# Mutating a nanobody against a plant cystatin domain

The target is a cystatin domain-containing protein from Rosoideae incertae sedis: MLRARYVLALLTVLFPLLAAGTEQNDASGWKPVLDISDRLVIDIGKFAVYEYDQNNHKDLVFQNVTEGAYKDVKEGTQYRLVITVRDNDSTLNPNPVYQAIVFRRPWDRFKKLLSFVQISN

The starting binder is a 118-residue nanobody: EVQLVESGGGLVQAGGSLRLSCAASGFNVSYNYMGWYRQAPGKQRVVVASIGIFGFTKYPDSVKGRFTISRDNAKNTVYLQMNSLKPEDTAVYYCAKGKNARAPIDHWGQGTQVTVSS

Co-folded model of the target and the binder:
């Protein structure tokens, strides 16, 4: 009985240490994309820029994904990406930054752009 | 004009705690990659905490479990809670702003001195 309490206390101390200050998930169920250079992530970013351009008659050129998160949902995955682009139509802000949200369903490769919003000048 | 103003540094005994603040202006901390760096005498400036746009934090092993970065978006302020301080934590601490963890930092604060006595 006393041995079990000491072992439990030791494990409790170790668990907070191992969890503290490393990789923390967003409280809303979003998890970090650990490899933002992964081909899938880059393809999702390119899709987002392409869809936005078509729907808004813009000429944005995809440059990079600089941060990503994902959230598993029914039938697929939502991705939130911070995307840098070159805006060929702007001389004052030629390299804007956008946040995109894209739903992806892997079995039929369906993608849908849910949000595309500029977040910095 | 982008400005970063650090405060909360000082002299503290080993084992003690300090909370640094970085008041930001000219941009929104919630849409930028923010970090804390430190520079000890004779050494290079190194990262000790970062927080991404989506709120994920990272720490080097030397401070993991002792330091915590956080932000208050309403006050446009970033914090560094430093616990269990050691003499080797003595340094000038800088708040930093960048586009991401791999891009060059584009703005620095003036720094705040932290001195941990044995």
């Amino acid at each position: 009985m006393l041995r079990a309490r000491y072992v439990l206390a030791l494990l409790t101390v170790l668990f907070p240490l191992l969890a503290a200050g490393t990789e923390q998930n967003d409280a809303s169920g979003w998890k970090p994309v650990l490899d933002i250079s992964d081909r899938l992530v880059i393809d999702i970013g390119k899709f987002a820029v392409y869809e936005y351009d078509q729907n808004n008659h813009k000429d944005l050129v995809f440059q990079n994904v600089t941060e990503g998160a994902y959230k598993d949902v029914k039938e697929g995955t939502q991705y939130r990406l911070v995307i840098t682009v070159r805006d060929n139509d702007s001389t004052l802000n030629p390299n804007p930054v956008y946040q995109a949200i894209v739903f992806r369903r892997p079995w039929d490769r369906f993608k849908k752009l849910l949000s595309f919003v500029q977040i910095s000048n | 004009e982008v400005q970063l103003v650090e405060s909360g540094g000082g002299l503290v005994q080993a084992g003690g705690s300090l909370r640094l603040s970085c008041a930001a202006s000219g941009f929104n901390v919630s849409y930028n990659y923010m970090g804390w760096y430190r520079q000890a005498p004779g050494k290079q400036r190194v990262v000790v905490a970062s927080i991404g746009i989506f709120g994920f934090t990272k720490y080097p092993d030397s401070v993991k479990g002792r330091f915590t970065i956080s932000r208050d978006n309403a006050k446009n302020t970033v914090y560094l809670q430093m616990n269990s301080l050691k003499p080797e934590d003595t340094a000038v601490y800088y708040c930093a702003k960048g586009k991401n963890a791999r891009a060059p930092i584009d703005h620095w604060g003036q720094g705040t001195q932290v001195t941990v006595s044995s």

The site is a patch of target strands and neighbouring loops. Binder residues Ile53 and Phe54, in CDR2, hydrogen-bond through their backbones to target Glu67, while Phe56 lies against target Lys31, Pro32 and Ala69. Tyr31 in CDR1 meets target Ile119, and Asn100 in CDR3 meets target Thr66. Numbering is sequential along each chain, with no antibody scheme.

All structures and outcomes here are computed rather than measured, so real binding may differ.

## CDR2 and the edge of CDR3

Round 1 mutates binder Ile53 to Arg, and computed binding goes down sharply. Ile53 rests on target Val82, whereas the Arg variant cannot be placed reliably on the target. A long, charged side chain probably suits this nonpolar spot poorly. The starting design remains the current lead.

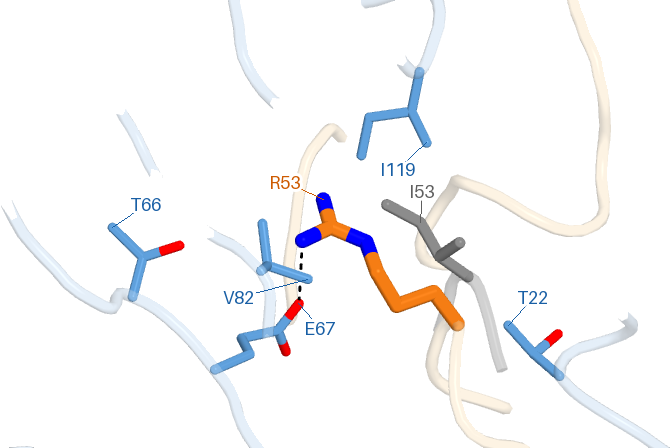
Binder Ile53 to Arg, with the old side chain in gray, the new in orange, and target residues including Glu67 and Val82 in blue. Here and below, any dashes link polar atoms that lie close in one sampled model; the description keeps to bonds found in a majority of the models.

Round 2 changes binder Arg102 to Lys in CDR3, and the prediction comes out about level. Arg has no consistent partner, while Lys lies against target Ile36. That contact apparently adds little, and the mutation is not kept.

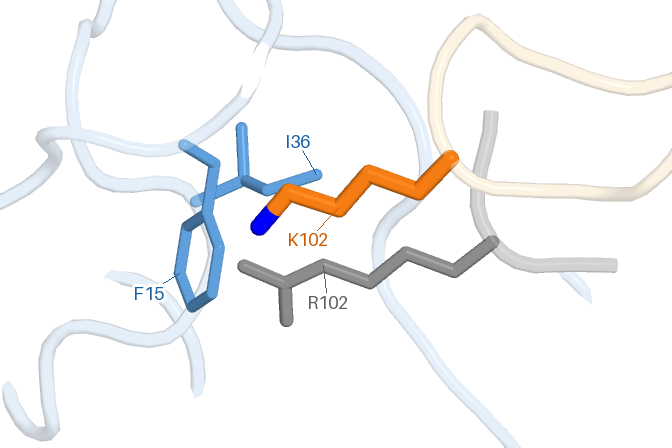
Binder Arg102 to Lys, with target Phe15 and Ile36.

Round 3 takes binder Phe54 to Leu, and the modelled interaction gets stronger. Phe spreads over target Glu67, Gly68, Ala69, Arg80, Leu81, Val82 and Gln99. Leu gives up Ala69, Leu81 and Gln99 but keeps the rest, including the backbone hydrogen bond. The binder also shifts, so the smaller side chain may let it settle more comfortably against the strands. This becomes the current lead.

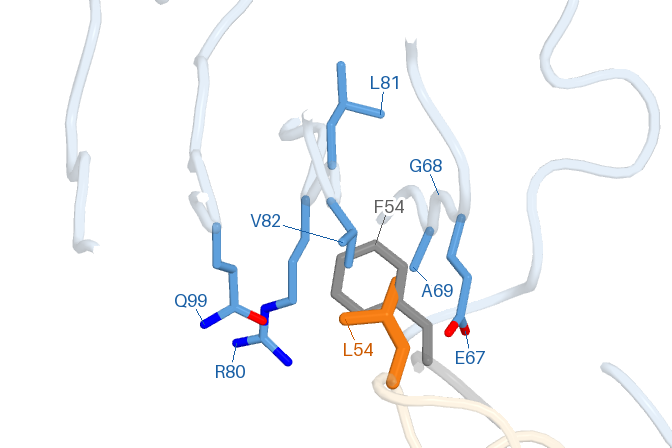
Binder Phe54 to Leu, with target residues including Glu67, Gly68, Arg80 and Val82.

Round 4 pairs binder Tyr31 to Gln with Leu54 to Tyr, and the variant comes out far behind in the prediction. In the lead, Tyr31 touches target Ile119 and Ser120 and Leu54 sits on the strands; now no dependable arrangement emerges. A bulky ring with a polar tip may fit badly at 54, though this round cannot separate the mutations. Both are dropped.

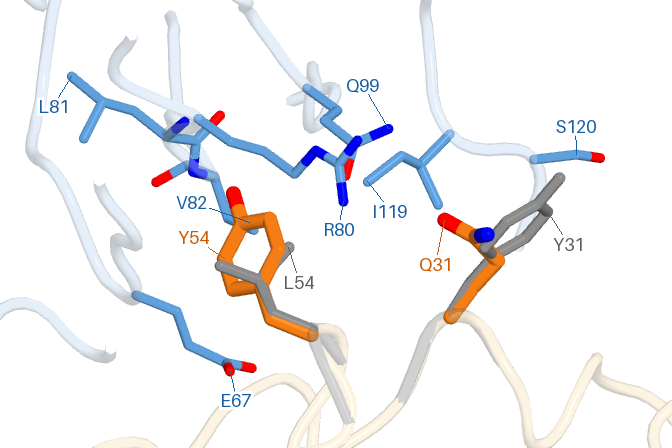
Binder Leu54 to Tyr and Tyr31 to Gln, laid onto the earlier design's pose, with target residues including Glu67, Val82 and Ile119.

Round 5 tries binder Arg102 to Lys on the Leu54 lead, and computed binding is essentially unchanged. Here Arg is the one resting on target Ile36, while Lys only grazes Ile36, Asn64 and Val65 as the binder moves. The Ile36 contact again seems unimportant, and Arg stays.

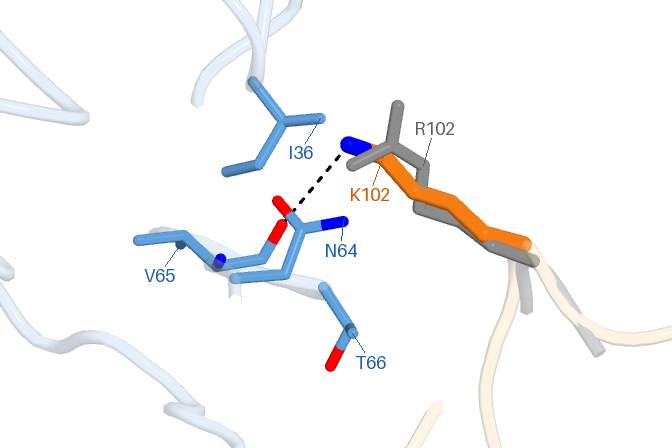
Binder Arg102 to Lys, with target Ile36, Asn64, Val65 and Thr66.

Round 6 combines binder Leu54 to Asp, Phe56 to Ser and Asn100 to Ser, and the modelled interaction gets much weaker. The old residues cover the target's Glu67, Pro32 and Thr66 patches respectively, and the variant finds no convincing position. Likely causes are the loss of hydrophobic surface and a negative charge placed beside Glu67, but no single mutation can be blamed. The lead stands.

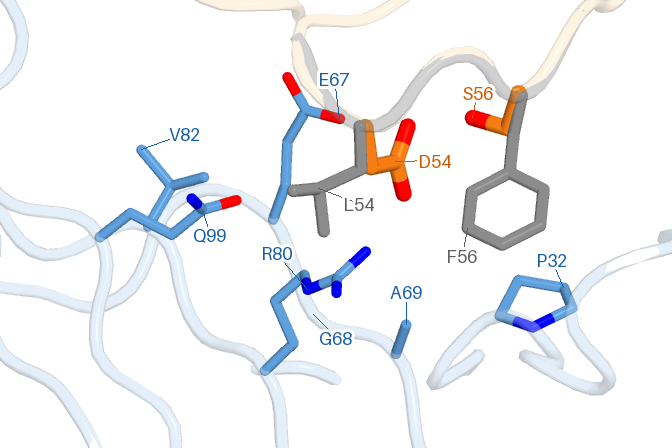
Binder Leu54 to Asp and Phe56 to Ser, laid onto the earlier design's pose, with target residues including Pro32, Glu67 and Val82.

## CDR1, the Glu67 strand and the rim

Round 7 mutates binder Tyr31 to Gln and Lys58 to Ala, leaving computed binding about where it was. Gln31 keeps target Ile119 but loses Ser120, and position 58 in CDR2 has no lasting contact either way. In the shifted pose, binder Ile53 trades packing against target Glu67 for Ile119. Neither mutation is kept, but tolerance of Gln31 here suggests that Tyr54 is the main problem in round 4.

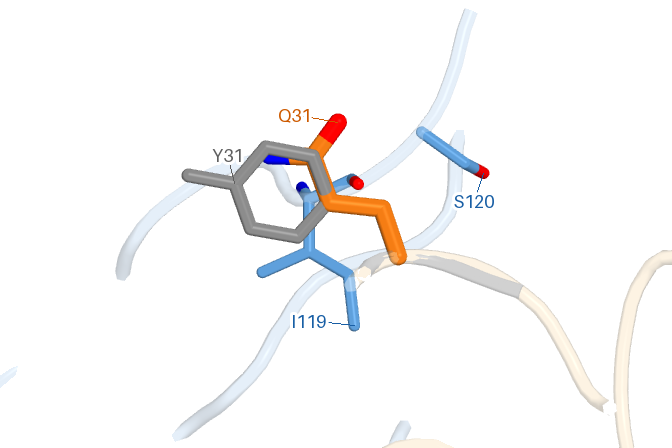
Binder Tyr31 to Gln, with the old binder laid onto the new pose beside target Ile119 and Ser120.

Round 8 brings binder Tyr31 to Asn, Gly52 to Ser and Arg102 to Lys, and the design comes out ahead in the prediction. Asn31 still touches target Ile119 and now hydrogen-bonds to Ser120, including its backbone. Ser52 in CDR2 hydrogen-bonds to target Glu67, which Gly hardly reaches. As the pose adjusts, Lys102 only brushes target Ile36, and binder Ile53 stops packing against Glu67.

Small polar side chains finding partners is a plausible explanation, since Lys102 alone makes little difference, but the effects of Asn31 and Ser52 cannot be separated. All three mutations enter the current lead.

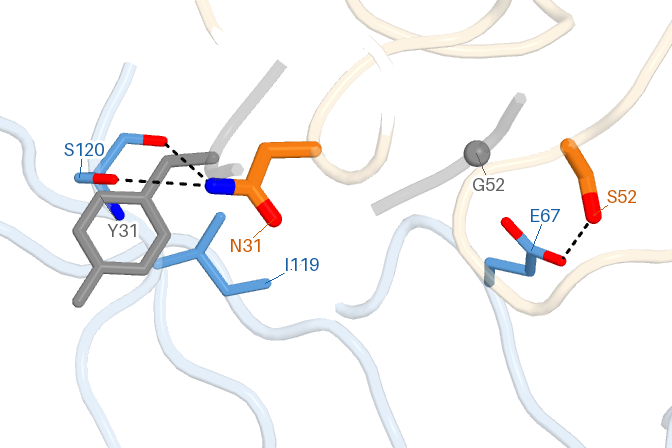
Binder Tyr31 to Asn and Gly52 to Ser, with target Glu67, Ile119 and Ser120.

Round 9 changes binder Leu54 to Ile and Lys58 to Ser, and computed binding goes down. With some movement of the binder, Ile keeps Leu's contacts and adds target Ala69, while position 58, previously free, skims target Thr22 and Glu23. These contacts do not explain the drop. Ile branches closer to the backbone, which might hinder the loop's fit, but Ser58 could also contribute. Neither is kept.

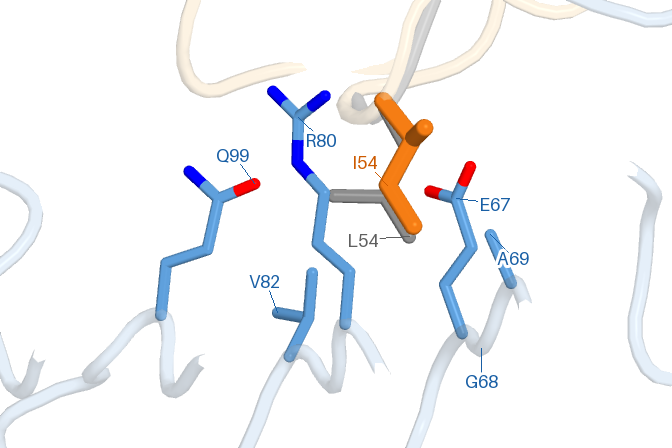
Binder Leu54 to Ile, with the old binder laid onto the new pose and target residues including Glu67, Ala69 and Val82.

Round 10 takes binder Lys102 to Met, and the modelled interaction is about as strong as before. A faint contact with target Ile36 gives way to an equally faint one with Phe15, and a shift brings binder Phe56 against target Asp26. The positive charge at 102 appears dispensable, though the lead retains Lys.

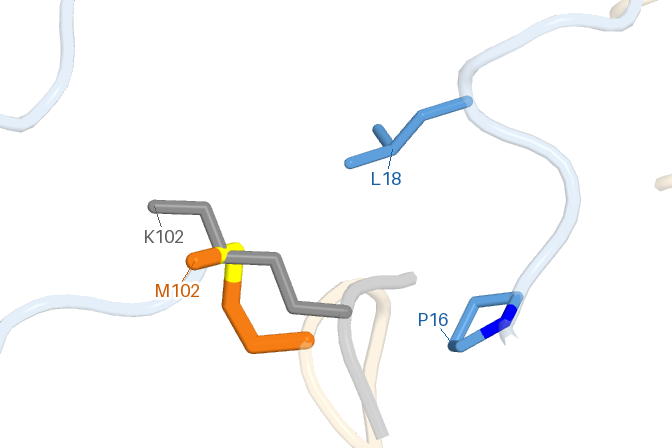
Binder Lys102 to Met, with the old binder laid onto the new pose and target Pro16 and Leu18.

## CDR3 and the target's C-terminal end

Round 11 mutates binder Asn28 to Thr and Asn100 to His, and computed binding goes up. In CDR1, Asn28 hydrogen-bonds to target Ser120 and, backbone to backbone, to Asn121; Thr28 bonds only to the Asn121 backbone. His100 keeps target Thr66 and also reaches Thr84.

The binder resettles, with Lys99 hydrogen-bonding to the backbone of target Asn95 and lying against Val97. Binder Lys102 meets target Thr66, while Phe56 leaves target Trp30. Broader CDR3 engagement may account for the gain, although the mutations arrive together. Both join the current lead.

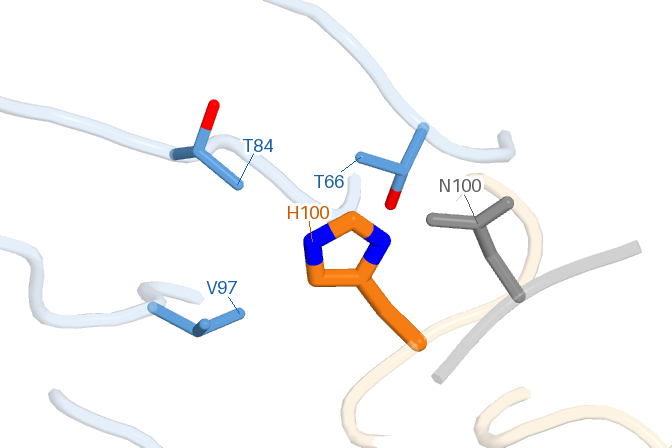
Binder Asn100 to His, with target Thr66, Thr84 and Val97.

Round 12 changes binder Phe27 to Tyr in CDR1, and the prediction is roughly a tie. Either ring only grazes target Asn121, so the added hydroxyl seems to have little to do. A shift puts binder Lys58 against target Gly21 without evident benefit, and Phe27 stays.

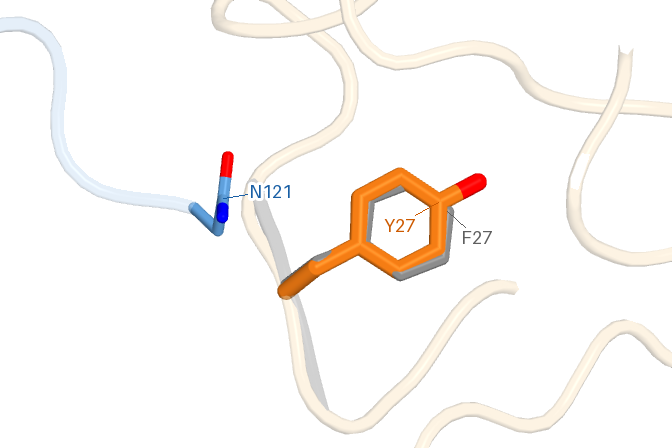
Binder Phe27 to Tyr, with the old binder laid onto the new pose beside target Asn121.

Round 13 takes binder His100 to Gln, and the modelled interaction gets weaker. Gln holds target Thr66 but loses Thr84. The pose changes, binder Lys99 lets go of target Asn95 and Val97, and Lys102 leaves Thr66. This single mutation undoes the CDR3 contacts gained in round 11, suggesting that the His ring seats the loop in a way neither Asn nor Gln does. His100 is retained.

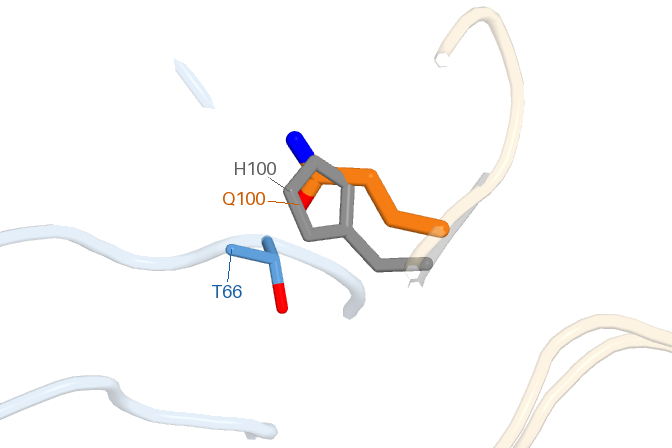
Binder His100 to Gln, with the old binder laid onto the new pose beside target Thr66.

Round 14 combines binder Lys99 to Leu with His100 to Gln, and computed binding goes down steeply. Leu99 makes no lasting contact where Lys holds target Asn95 and Val97. Gln100 touches and hydrogen-bonds to target Thr66 but misses Thr84. In the altered pose, binder Lys102 loses Thr66 and Phe56 regains target Trp30. The fall is larger than with Gln100 alone, which suggests that Lys99 matters in its own right. The lead is unchanged.

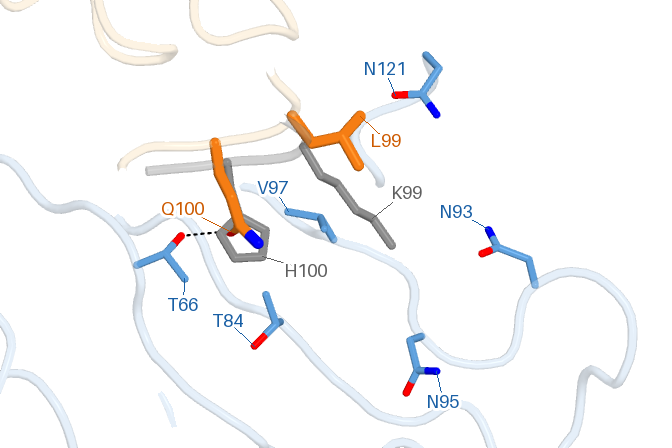
Binder His100 to Gln and Lys99 to Leu, with target residues including Thr66, Thr84, Asn95 and Val97.

## The CDR1 and CDR2 face

Round 15 mutates binder Asn31 to Leu, Leu54 to Phe and Ile105 to Pro, and the design comes out far behind in the prediction. Leu31 keeps target Ile119, but its side chain cannot hydrogen-bond to Ser120. Phe54 recovers its wider footprint, already the less favored option in round 3. Position 105 in CDR3 has no steady partner before or after, though Pro could reshape the loop, and binder Lys99 loses its bond to target Asn95 as the pose moves. Any of the three may contribute, and none is kept.

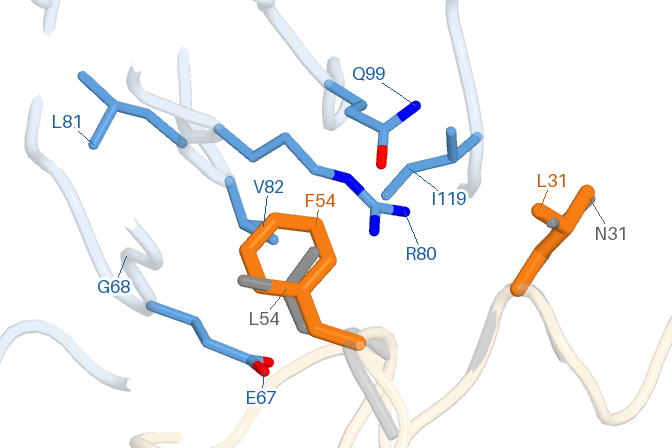
Binder Leu54 to Phe and Asn31 to Leu, with the old binder laid onto the new pose and target residues including Glu67, Val82 and Ile119.

Round 16 changes binder Phe56 to Val, and the modelled interaction gets weaker. The ring covers target Lys31, Pro32 and Ala69, whereas Val merely brushes Thr22. The binder shifts, and its Asn31 loses the bond to the backbone of target Ser120. Val is hydrophobic but probably too short to span this patch, so Phe56 stays.

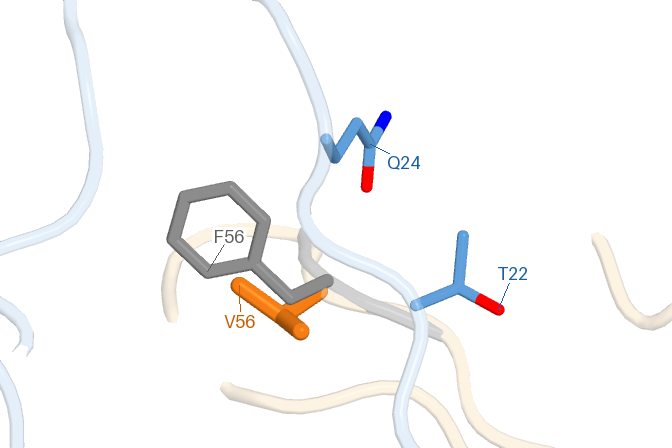
Binder Phe56 to Val, with the old binder laid onto the new pose and target Thr22 and Gln24.

## The whole interface

The best design overall is the lead from round 11: EVQLVESGGGLVQAGGSLRLSCAASGFTVSNNYMGWYRQAPGKQRVVVASISILGFTKYPDSVKGRFTISRDNAKNTVYLQMNSLKPEDTAVYYCAKGKHAKAPIDHWGQGTQVTVSS

It carries Asn28 to Thr, Tyr31 to Asn, Gly52 to Ser, Phe54 to Leu, Asn100 to His and Arg102 to Lys. It comes out far ahead of the start in the prediction, with moderate confidence in the modelled interface.

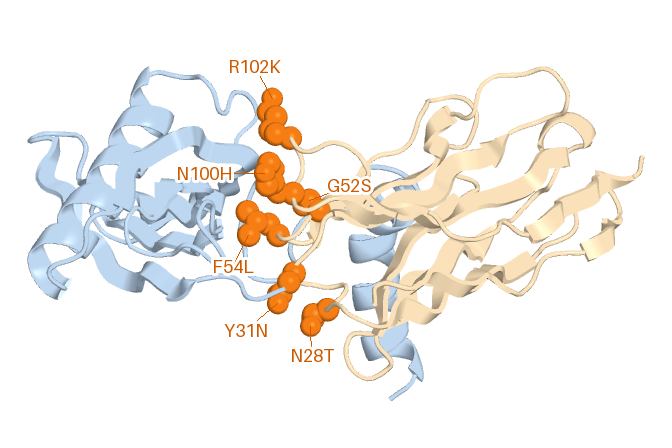
The final complex, with the target in pale blue, the binder in pale orange and side chains that differ from the start as orange spheres.

The predictions favor a hydrophobic CDR2 anchored by backbone hydrogen bonds to target Glu67. That means Ile53 against target Val82, a medium-sized Leu at 54, and a large ring at 56 over target Lys31, Pro32 and Ala69.

Around that core, they favor small hydrogen-bonding side chains: Ser52 for target Glu67, Asn31 for Ser120 and Thr28 for Asn121, although none is tested alone. In CDR3, they favor His100 across target Thr66 and Thr84, with Lys99 reaching Asn95 and Val97. Binder positions 27 and 102 tolerate the substitutions tried.

The predictions argue against Arg at 53, Phe at 54, Val at 56 and Gln at 100. With less certainty, because they come in combinations, they also argue against Tyr, Asp or Ile at 54, Ser at 56 or 100, and Leu at 31 or 99. Fit appears to matter more than the size of a footprint, since Leu54 touches less of the target than Phe and still gives stronger computed binding.